Interviewer: How does a small helical binder grip a surface where greasy side chains sit among charged ones? The target here is a Gp49 family protein from Pseudomonadota, possibly just one domain of it.

Target sequence: MLNDQAVEQEIQEKGLTAPRVTVDHIFSMMNRVSFFFSQPAGTTSTFCHAYLDQKFYLATGHSACVSPENFDAELGRTIAERNVREQVSKRLWELEGYRLYAQLNGEKPIT

Starting binder, 65 residues: MSEEIYEFLKSEAEEFLDELERMGPEAEGLENITEYVLELLEERRDDEEFLEEMEEKLEELMRRV

Here is the predicted structure of the unmutated complex.
Amino acid sequence: MLNDQAVEQEIQEKGLTAPRVTVDHIFSMMNRVSFFFSQPAGTTSTFCHAYLDQKFYLATGHSACVSPENFDAELGRTIAERNVREQVSKRLWELEGYRLYAQLNGEKPIT
Amino acid sequence: MSEEIYEFLKSEAEEFLDELERMGPEAEGLENITEYVLELLEERRDDEEFLEEMEEKLEELMRRV
Repeated sequence: MLNDQAVEQEIQEKGLTAPRVTVDHIFSMMNRVSFFFSQPAGTTSTFCHAYLDQKFYLATGHSACVSPENFDAELGRTIAERNVREQVSKRLWELEGYRLYAQLNGEKPIT
Repeated sequence: MSEEIYEFLKSEAEEFLDELERMGPEAEGLENITEYVLELLEERRDDEEFLEEMEEKLEELMRRV
């Protein structure tokens, strides 16, 4: 969202106060994200798995080397983590966007 | 001018992250928020007004420490 402060001011001036997902809402969700690393033995693959509230799967980032001699465990974790963080932010926006849509359209809880 | 602001904020956020990483698991939430700030800075580095908003956000985060 470009110029969030200016956009918010225009929204208020035009009376466009319907509910929406905001950057601040997503910031608050970031406190609830945790990461879990794995590196399968015998491979050059490093995975970083992200969860919300240590329970709800969000995304997995991956790194690997074609040549085993290029493998570095710390670099692998760094690359996998960077990859997953980009996915987490996108995932949270998608999930919260749908949750708001469902709320506004009176969708019944799944039983 | 937006590039100069971006580089300043990126450097500040990265320095803050180094501090948070040294604090251990209790700072994980702030690390995640600060990493997201870095994502937004990179994504919108040509938007001076947005960068000013993120500067305020980063200052807020640093005050929590």

Designer: It has to cover nonpolar groups, such as the target's Ile26, Phe27 and Met30, while accommodating polar neighbors such as Asp24, Arg85 and Ser89. The starting binder meets this surface mainly with its second and third helices. Every structure and binding effect discussed here is computed, not measured.

Interviewer: Take the binder swaps E28D, E39S and E49D together. Glu39 hydrogen-bonds to the target's Ser89, while Glu28 grazes target residues 33 to 35 and Glu49 grazes Ala6.

Designer: That mutant is predicted to bind far worse than its parent, the best design so far, and has no reliable docked position. All three side chains get shorter, so lost reach toward Ser89 is only one possible cause.

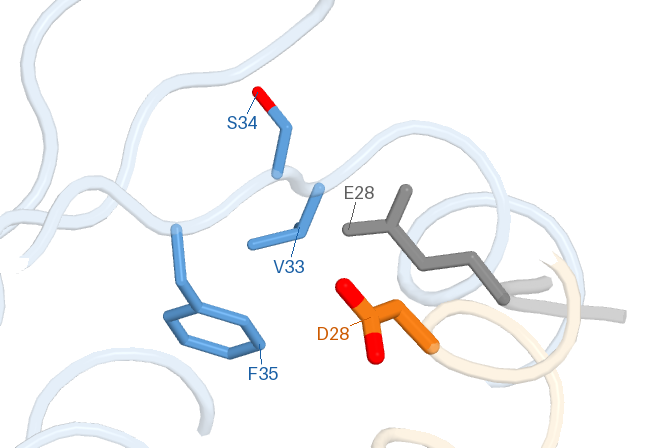
The E28D swap beside target Val33, Ser34 and Phe35, with the old side chain gray, the new one orange and target residues blue. Only one of the repeated predictions is pictured each time, with dashes for its possible hydrogen bonds; the discussion ignores those that don't recur across predictions.

Interviewer: What about I33A, D47A and F50W? The binder's Ile33 rests on target Phe27, Phe50 lies against target Asp4, and Asp47 sits in a loop without a lasting contact.

Designer: The set is predicted to be strongly deleterious, leaving the binding mode uncertain. Alanine would cover less of Phe27, though these swaps cannot be judged separately here.

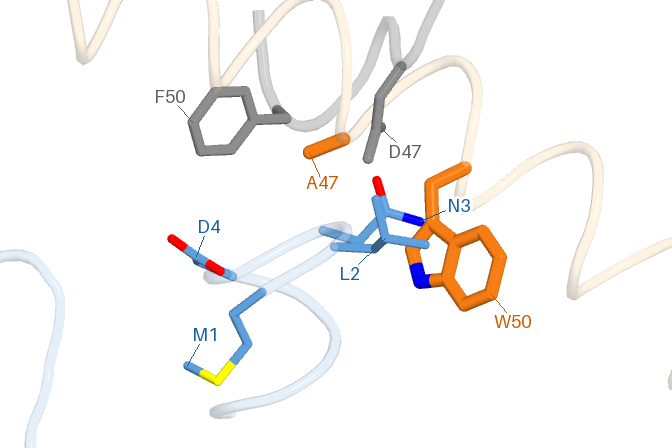
F50W and D47A, overlaid on the parent's pose, near target Met1, Leu2, Asn3 and Asp4.

Interviewer: In helix 3, Glu53 hydrogen-bonds to the backbone of target Gln5, and Lys57 leans on target Phe27. How do E53R and K57R fare?

Designer: They underperform badly in silico, with no convincing complex. The charge reversal at 53 or the bulkier tip at 57 could be responsible.

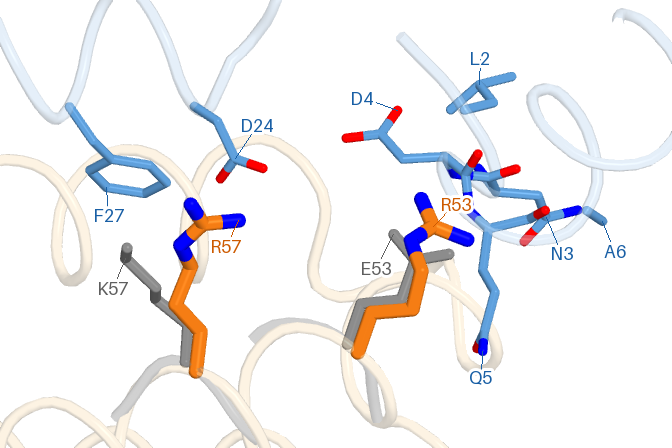
E53R and K57R on the parent's pose, with target residues including Asp4, Gln5, Asp24 and Phe27.

Interviewer: And Y36F alone? The binder's Tyr36 nestles against target Ile26, Phe27, Met30 and Ser89, and hydrogen-bonds to Trp93.

Designer: It is expected to hurt greatly, and no clear docking emerges. Phenylalanine lacks the hydroxyl, so this particular parent may depend on the bond to Trp93.

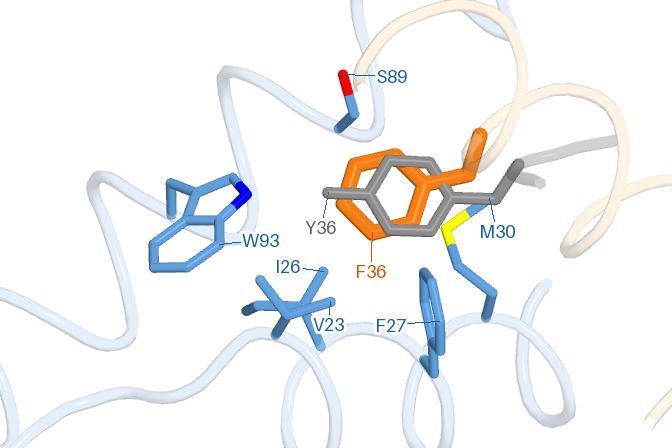
Y36F among target Val23, Ile26, Phe27, Met30, Ser89 and Trp93.

Interviewer: Suppose E49Q accompanies K57R, changing the glutamate that skims target Ala6 and the lysine on Phe27.

Designer: The pair is far inferior by the score and cannot be placed with confidence. It shares Arg57 with an earlier mutant, which raises a suspicion without settling it.

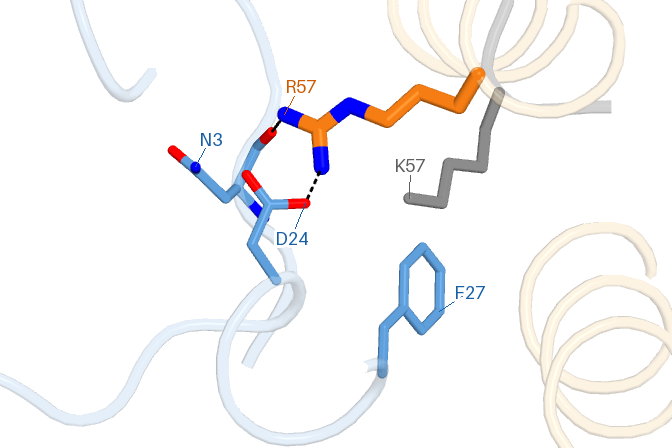
K57R near target Asn3, Asp24 and Phe27.

Interviewer: Then what does K57R do by itself to that lysine's place against Phe27?

Designer: Alone, it is predicted to bind much worse, again without a dependable pose. The charge is unchanged, so I infer that arginine's broad, flat tip suits this spot less than lysine's slim one.

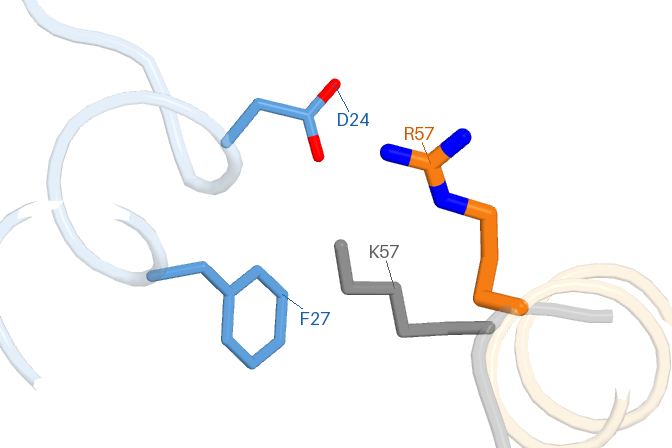
K57R overlaid on the parent's pose beside target Asp24 and Phe27.

Interviewer: How about R44K with K57L? The binder's loop residue Arg44 forms a salt bridge with target Asp4, and Lys57 still lies on Phe27.

Designer: This mutant underperforms heavily in silico, and its placement is unresolved. Leucine offers grease but no charge, and lysine at 44 has less reach than arginine. Either might matter.

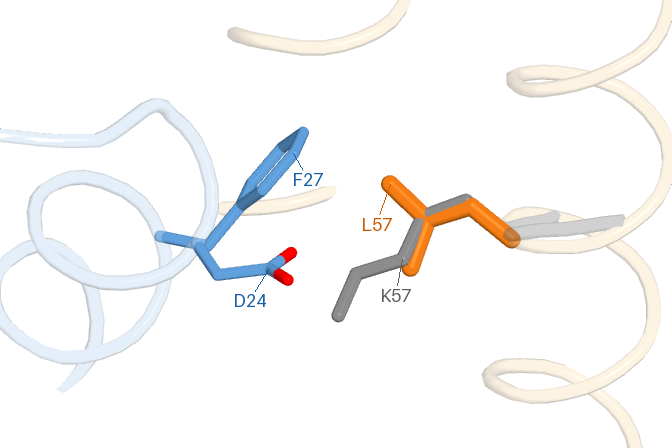
K57L on the parent's pose, next to target Asp24 and Phe27.

Interviewer: Consider I33M, in helix 2, where the isoleucine's only firm partner is target Phe27.

Designer: It is predicted to bind far better and becomes the parent. The binder's Met33 touches target Met30 and Asn31 as well as Phe27, probably because a long, unbranched chain can spread along the target helix. Elsewhere, binder Glu28 settles against Ser34, and Lys57 gains a salt bridge to Asp24.

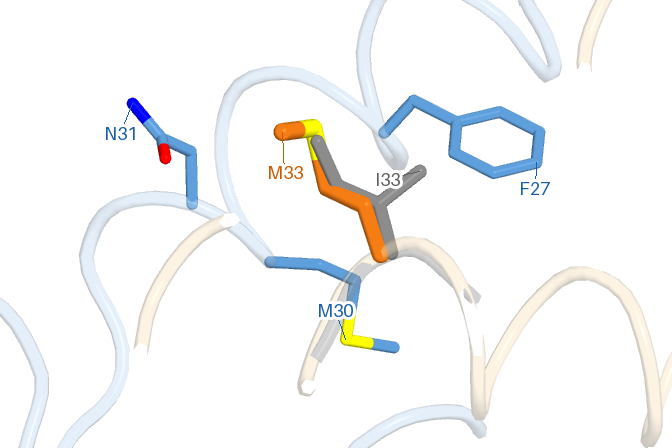
I33M with target Phe27, Met30 and Asn31.

Interviewer: On that parent, Phe50 only brushes target Asp4. What happens with F50W?

Designer: The swap is predicted to be neutral, so Phe50 stays. Tryptophan reaches target Val23, binder Leu40 shifts from Phe27 to Val23, and Leu61 picks up Phe27. However, binder Glu53 now sits near the like-charged Asp24 instead of Asp4, and Glu49 loses its packing on Asn3. Gains and losses seem to cancel.

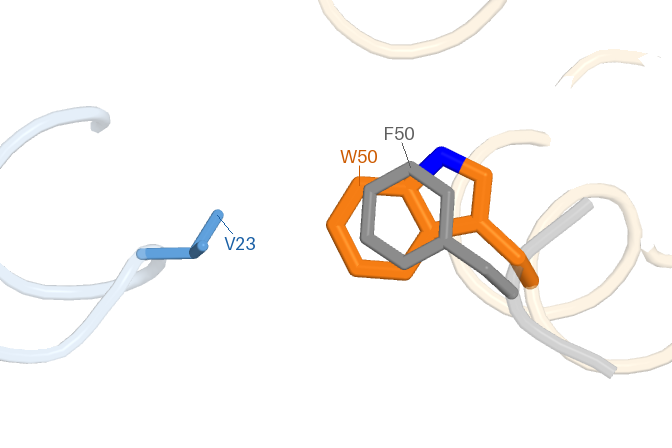
F50W beside target Val23.

Interviewer: Take V37I and E53Q. The binder's Val37 contacts target Phe27, and Glu53 lies close to target Asp4, negative beside negative.

Designer: Together they are expected to hurt considerably. Ile37 still meets Phe27, Gln53 just grazes Gln5, and binder Glu49 slips off Asn3. Removing a repulsion should ordinarily help, so the contacts do not explain this well.

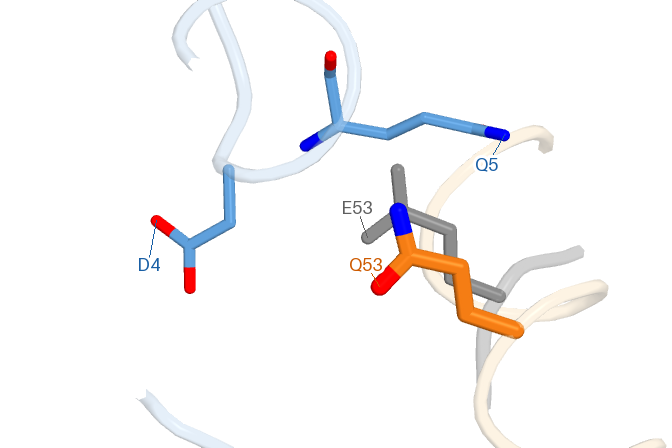
E53Q near target Asp4 and Gln5.

Interviewer: What of Y36F, V37L and E49A combined? Tyr36 has its packing and its bond to target Trp93, and Val37 touches Phe27. Glu49 now lies against target Asn3 and Asp4, bonding to the latter's backbone despite their matching charges.

Designer: This mutant outperforms the parent in silico, and all three swaps carry forward. Phe36 keeps the ring's packing without the hydrogen bond, Leu37 stays on Phe27, and Ala49 hardly reaches Gln5. Neither position 49 nor Glu53 now puts an acid beside Asp4, which may help, though no single swap can take the credit. The hydroxyl at 36 appears dispensable in this setting, unlike in the starting binder.

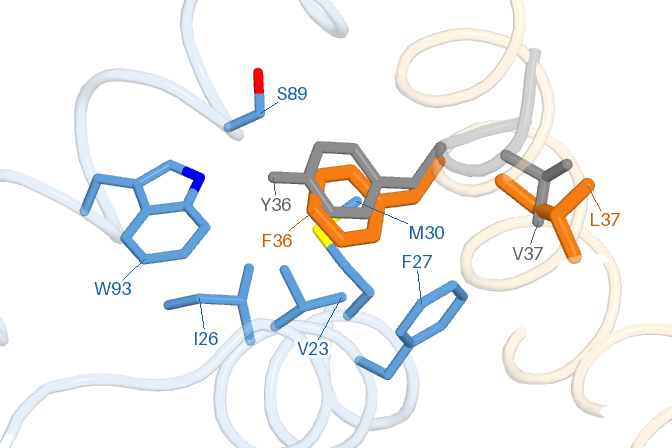
Y36F and V37L with target Val23, Ile26, Phe27, Met30, Ser89 and Trp93.

Interviewer: Now A49W with K57E. Ala49 is at the fringe near target Gln5, while Lys57 pairs with Asp24 and rests on Phe27.

Designer: By the score it is far inferior, with no trustworthy arrangement of the chains. Glutamate would turn the attraction to Asp24 into repulsion, and the bulky tryptophan may add trouble.

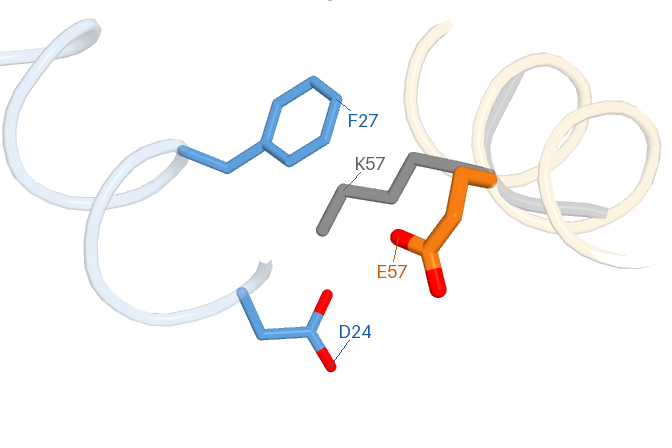
K57E overlaid on the parent's pose, by target Asp24 and Phe27.

Interviewer: And E28P with K57R? Lys57 holds those same partners, and binder Glu28 touches target Ser34 and bonds to the backbone of Phe35.

Designer: The combination is predicted to be highly deleterious. Arg57 keeps both contacts, but Pro28 has no steady partner. Binder Met33 loses target Met30, although Asn32 gains a bond to that residue's backbone. Proline may distort helix 2, but arginine at 57 fared poorly alone, so the cause stays ambiguous.

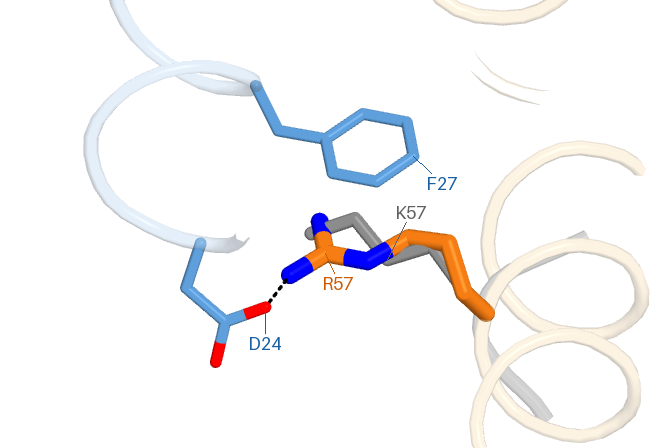
K57R with target Asp24 and Phe27.

Interviewer: How do G29A and A49G do? The binder's Gly29 skims target Met30 and Asn31, and Ala49 skims Gln5.

Designer: The mutant is predicted to bind substantially worse. Ala29 presses on Asn31, Gly49 grazes Asn3 and Asp4, and binder Asn32 bonds to the Met30 backbone. Meanwhile Glu28 loses both its contacts and Met33 leaves Met30. The added methyl may nudge helix 2 out of place, while glycine may loosen helix 3.

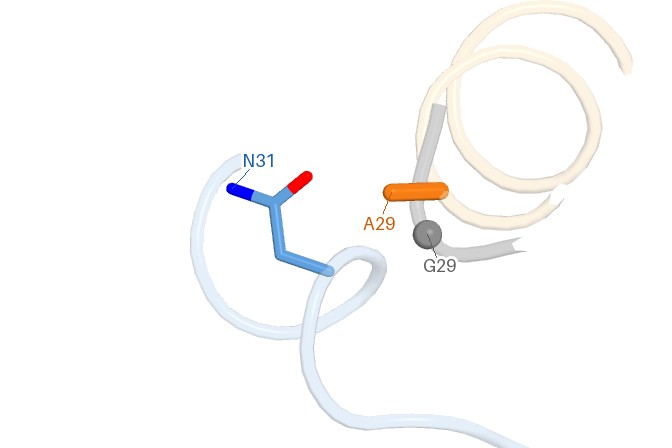
G29A beside target Asn31.

Interviewer: Neither Glu31 nor Arg64 of the binder has a persistent target contact. What do E31R and R64M do?

Designer: They are predicted to be beneficial, and both enter the parent. Arg31 only brushes target Arg85, and Met64 has no steady contact. Binder Glu35 is no longer close to target Glu81, so eased repulsion may contribute, but the contacts offer little explanation.

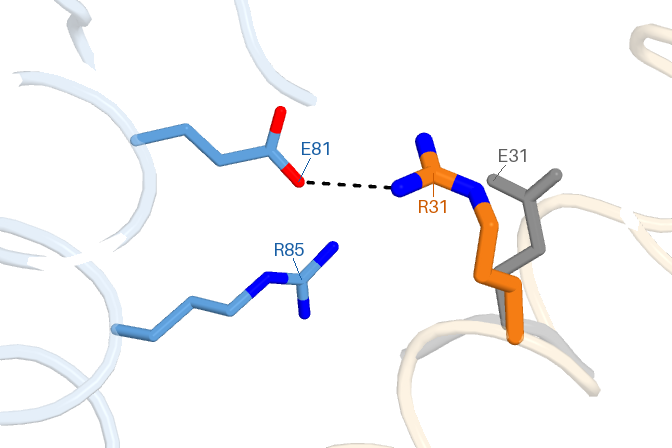
E31R near target Glu81 and Arg85.

Interviewer: Consider L30T and F36D. The binder's Leu30 lightly touches target Asn31, and Phe36 sits against Ile26, Phe27, Met30 and Ser89.

Designer: These are expected to hurt severely, and no credible pose remains. Aspartate would put a charge on a mostly nonpolar patch in place of a ring. Threonine, a poorer helix former than leucine, could contribute too.

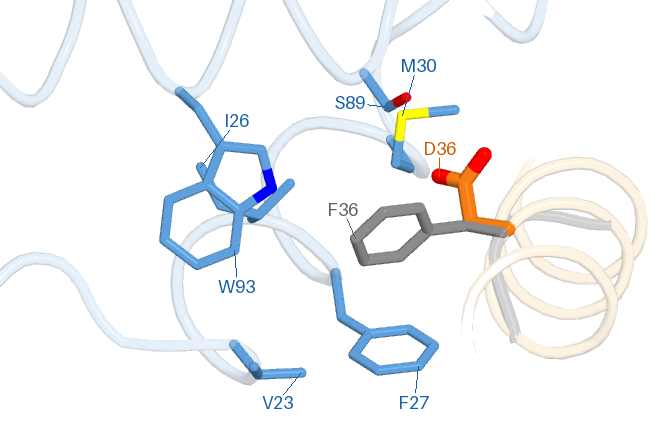
F36D on the parent's pose, among target Val23, Ile26, Phe27, Met30, Ser89 and Trp93.

Interviewer: What about L61I and R63A? Binder Leu61 just reaches target Phe27, and Arg63 has no regular partner.

Designer: The mutant performs about level with the parent in silico, so neither swap is kept. Ile61 sits more firmly on Phe27 and Ala63 stays unengaged. More contact at this edge apparently adds little.

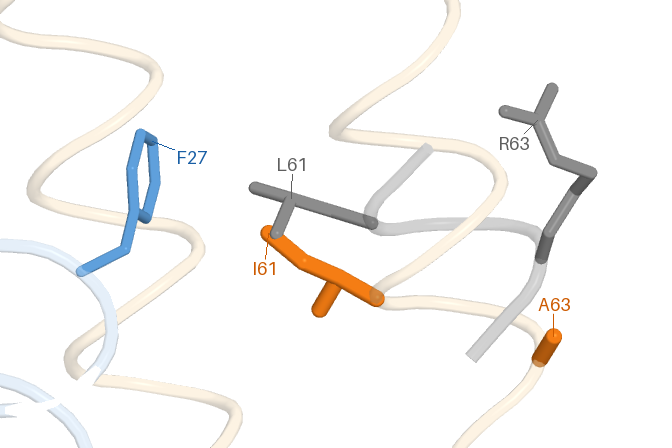
L61I and R63A, shown with target Phe27.

Interviewer: And G29V with R31D? The binder's Gly29 lies lightly against target Met30 and Asn31, and its Arg31 near target Arg85.

Designer: It is predicted to bind far worse, with no well-defined complex. Valine may crowd the target, as alanine seemed to, and aspartate brings negative charge back toward target Glu81. Their effects cannot be separated.

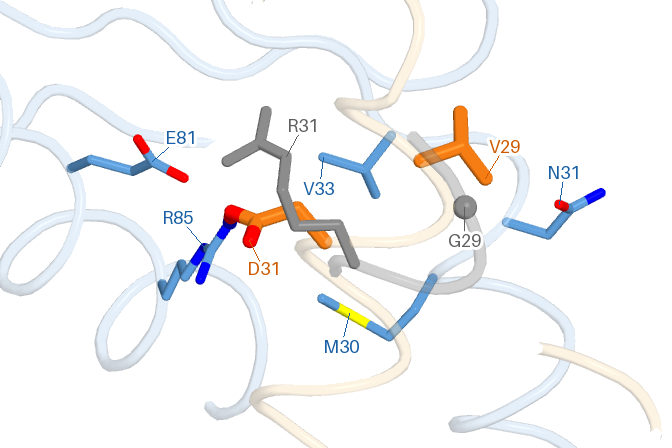
G29V and R31D with target Met30, Asn31, Val33, Glu81 and Arg85.

Interviewer: Which design comes out best overall?

Designer: The one carrying E31R, I33M, Y36F, V37L, E49A and R64M. It is predicted to bind far better than the starting binder, with a confidently modelled interface.

Final sequence: MSEEIYEFLKSEAEEFLDELERMGPEAEGLRNMTEFLLELLEERRDDEAFLEEMEEKLEELMRMV

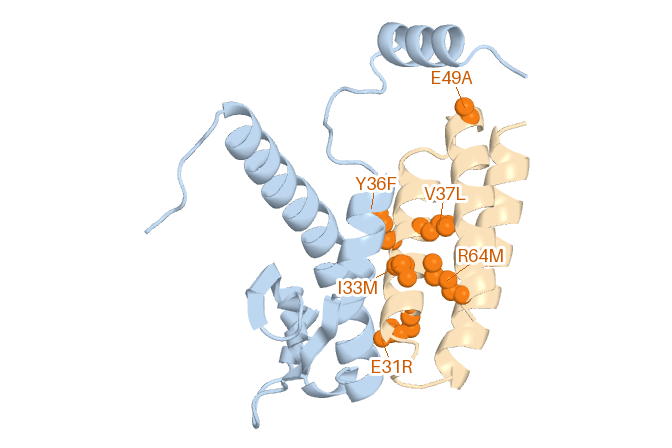
The whole final complex, with the target pale blue, the binder pale orange and side chains that differ from the start as orange spheres.

Interviewer: So what does this target want from a binder?

Designer: The predictions favor a nonpolar cluster around target Phe27, made of binder Met33, Phe36, Leu37, Leu40 and Met54. Methionine at 33 is the clearest single gain, and position 36 seems to need an aromatic ring, with the hydroxyl's value depending on context. At 57 they favor lysine, which covers Phe27 and pairs with Asp24.

Around that core, the model keeps binder Glu28 on Ser34, Glu35 against Arg85, Glu39 bonded to Ser89, and Asn32 bonded to Arg85 and the target's Val33 backbone. On evidence mostly from combined swaps, the predictions argue against enlarging Gly29, putting proline at 28, shrinking 33, charging 36, or placing acids at 31 and 49. No replacement tried for Lys57 appears in a favored mutant, not even arginine.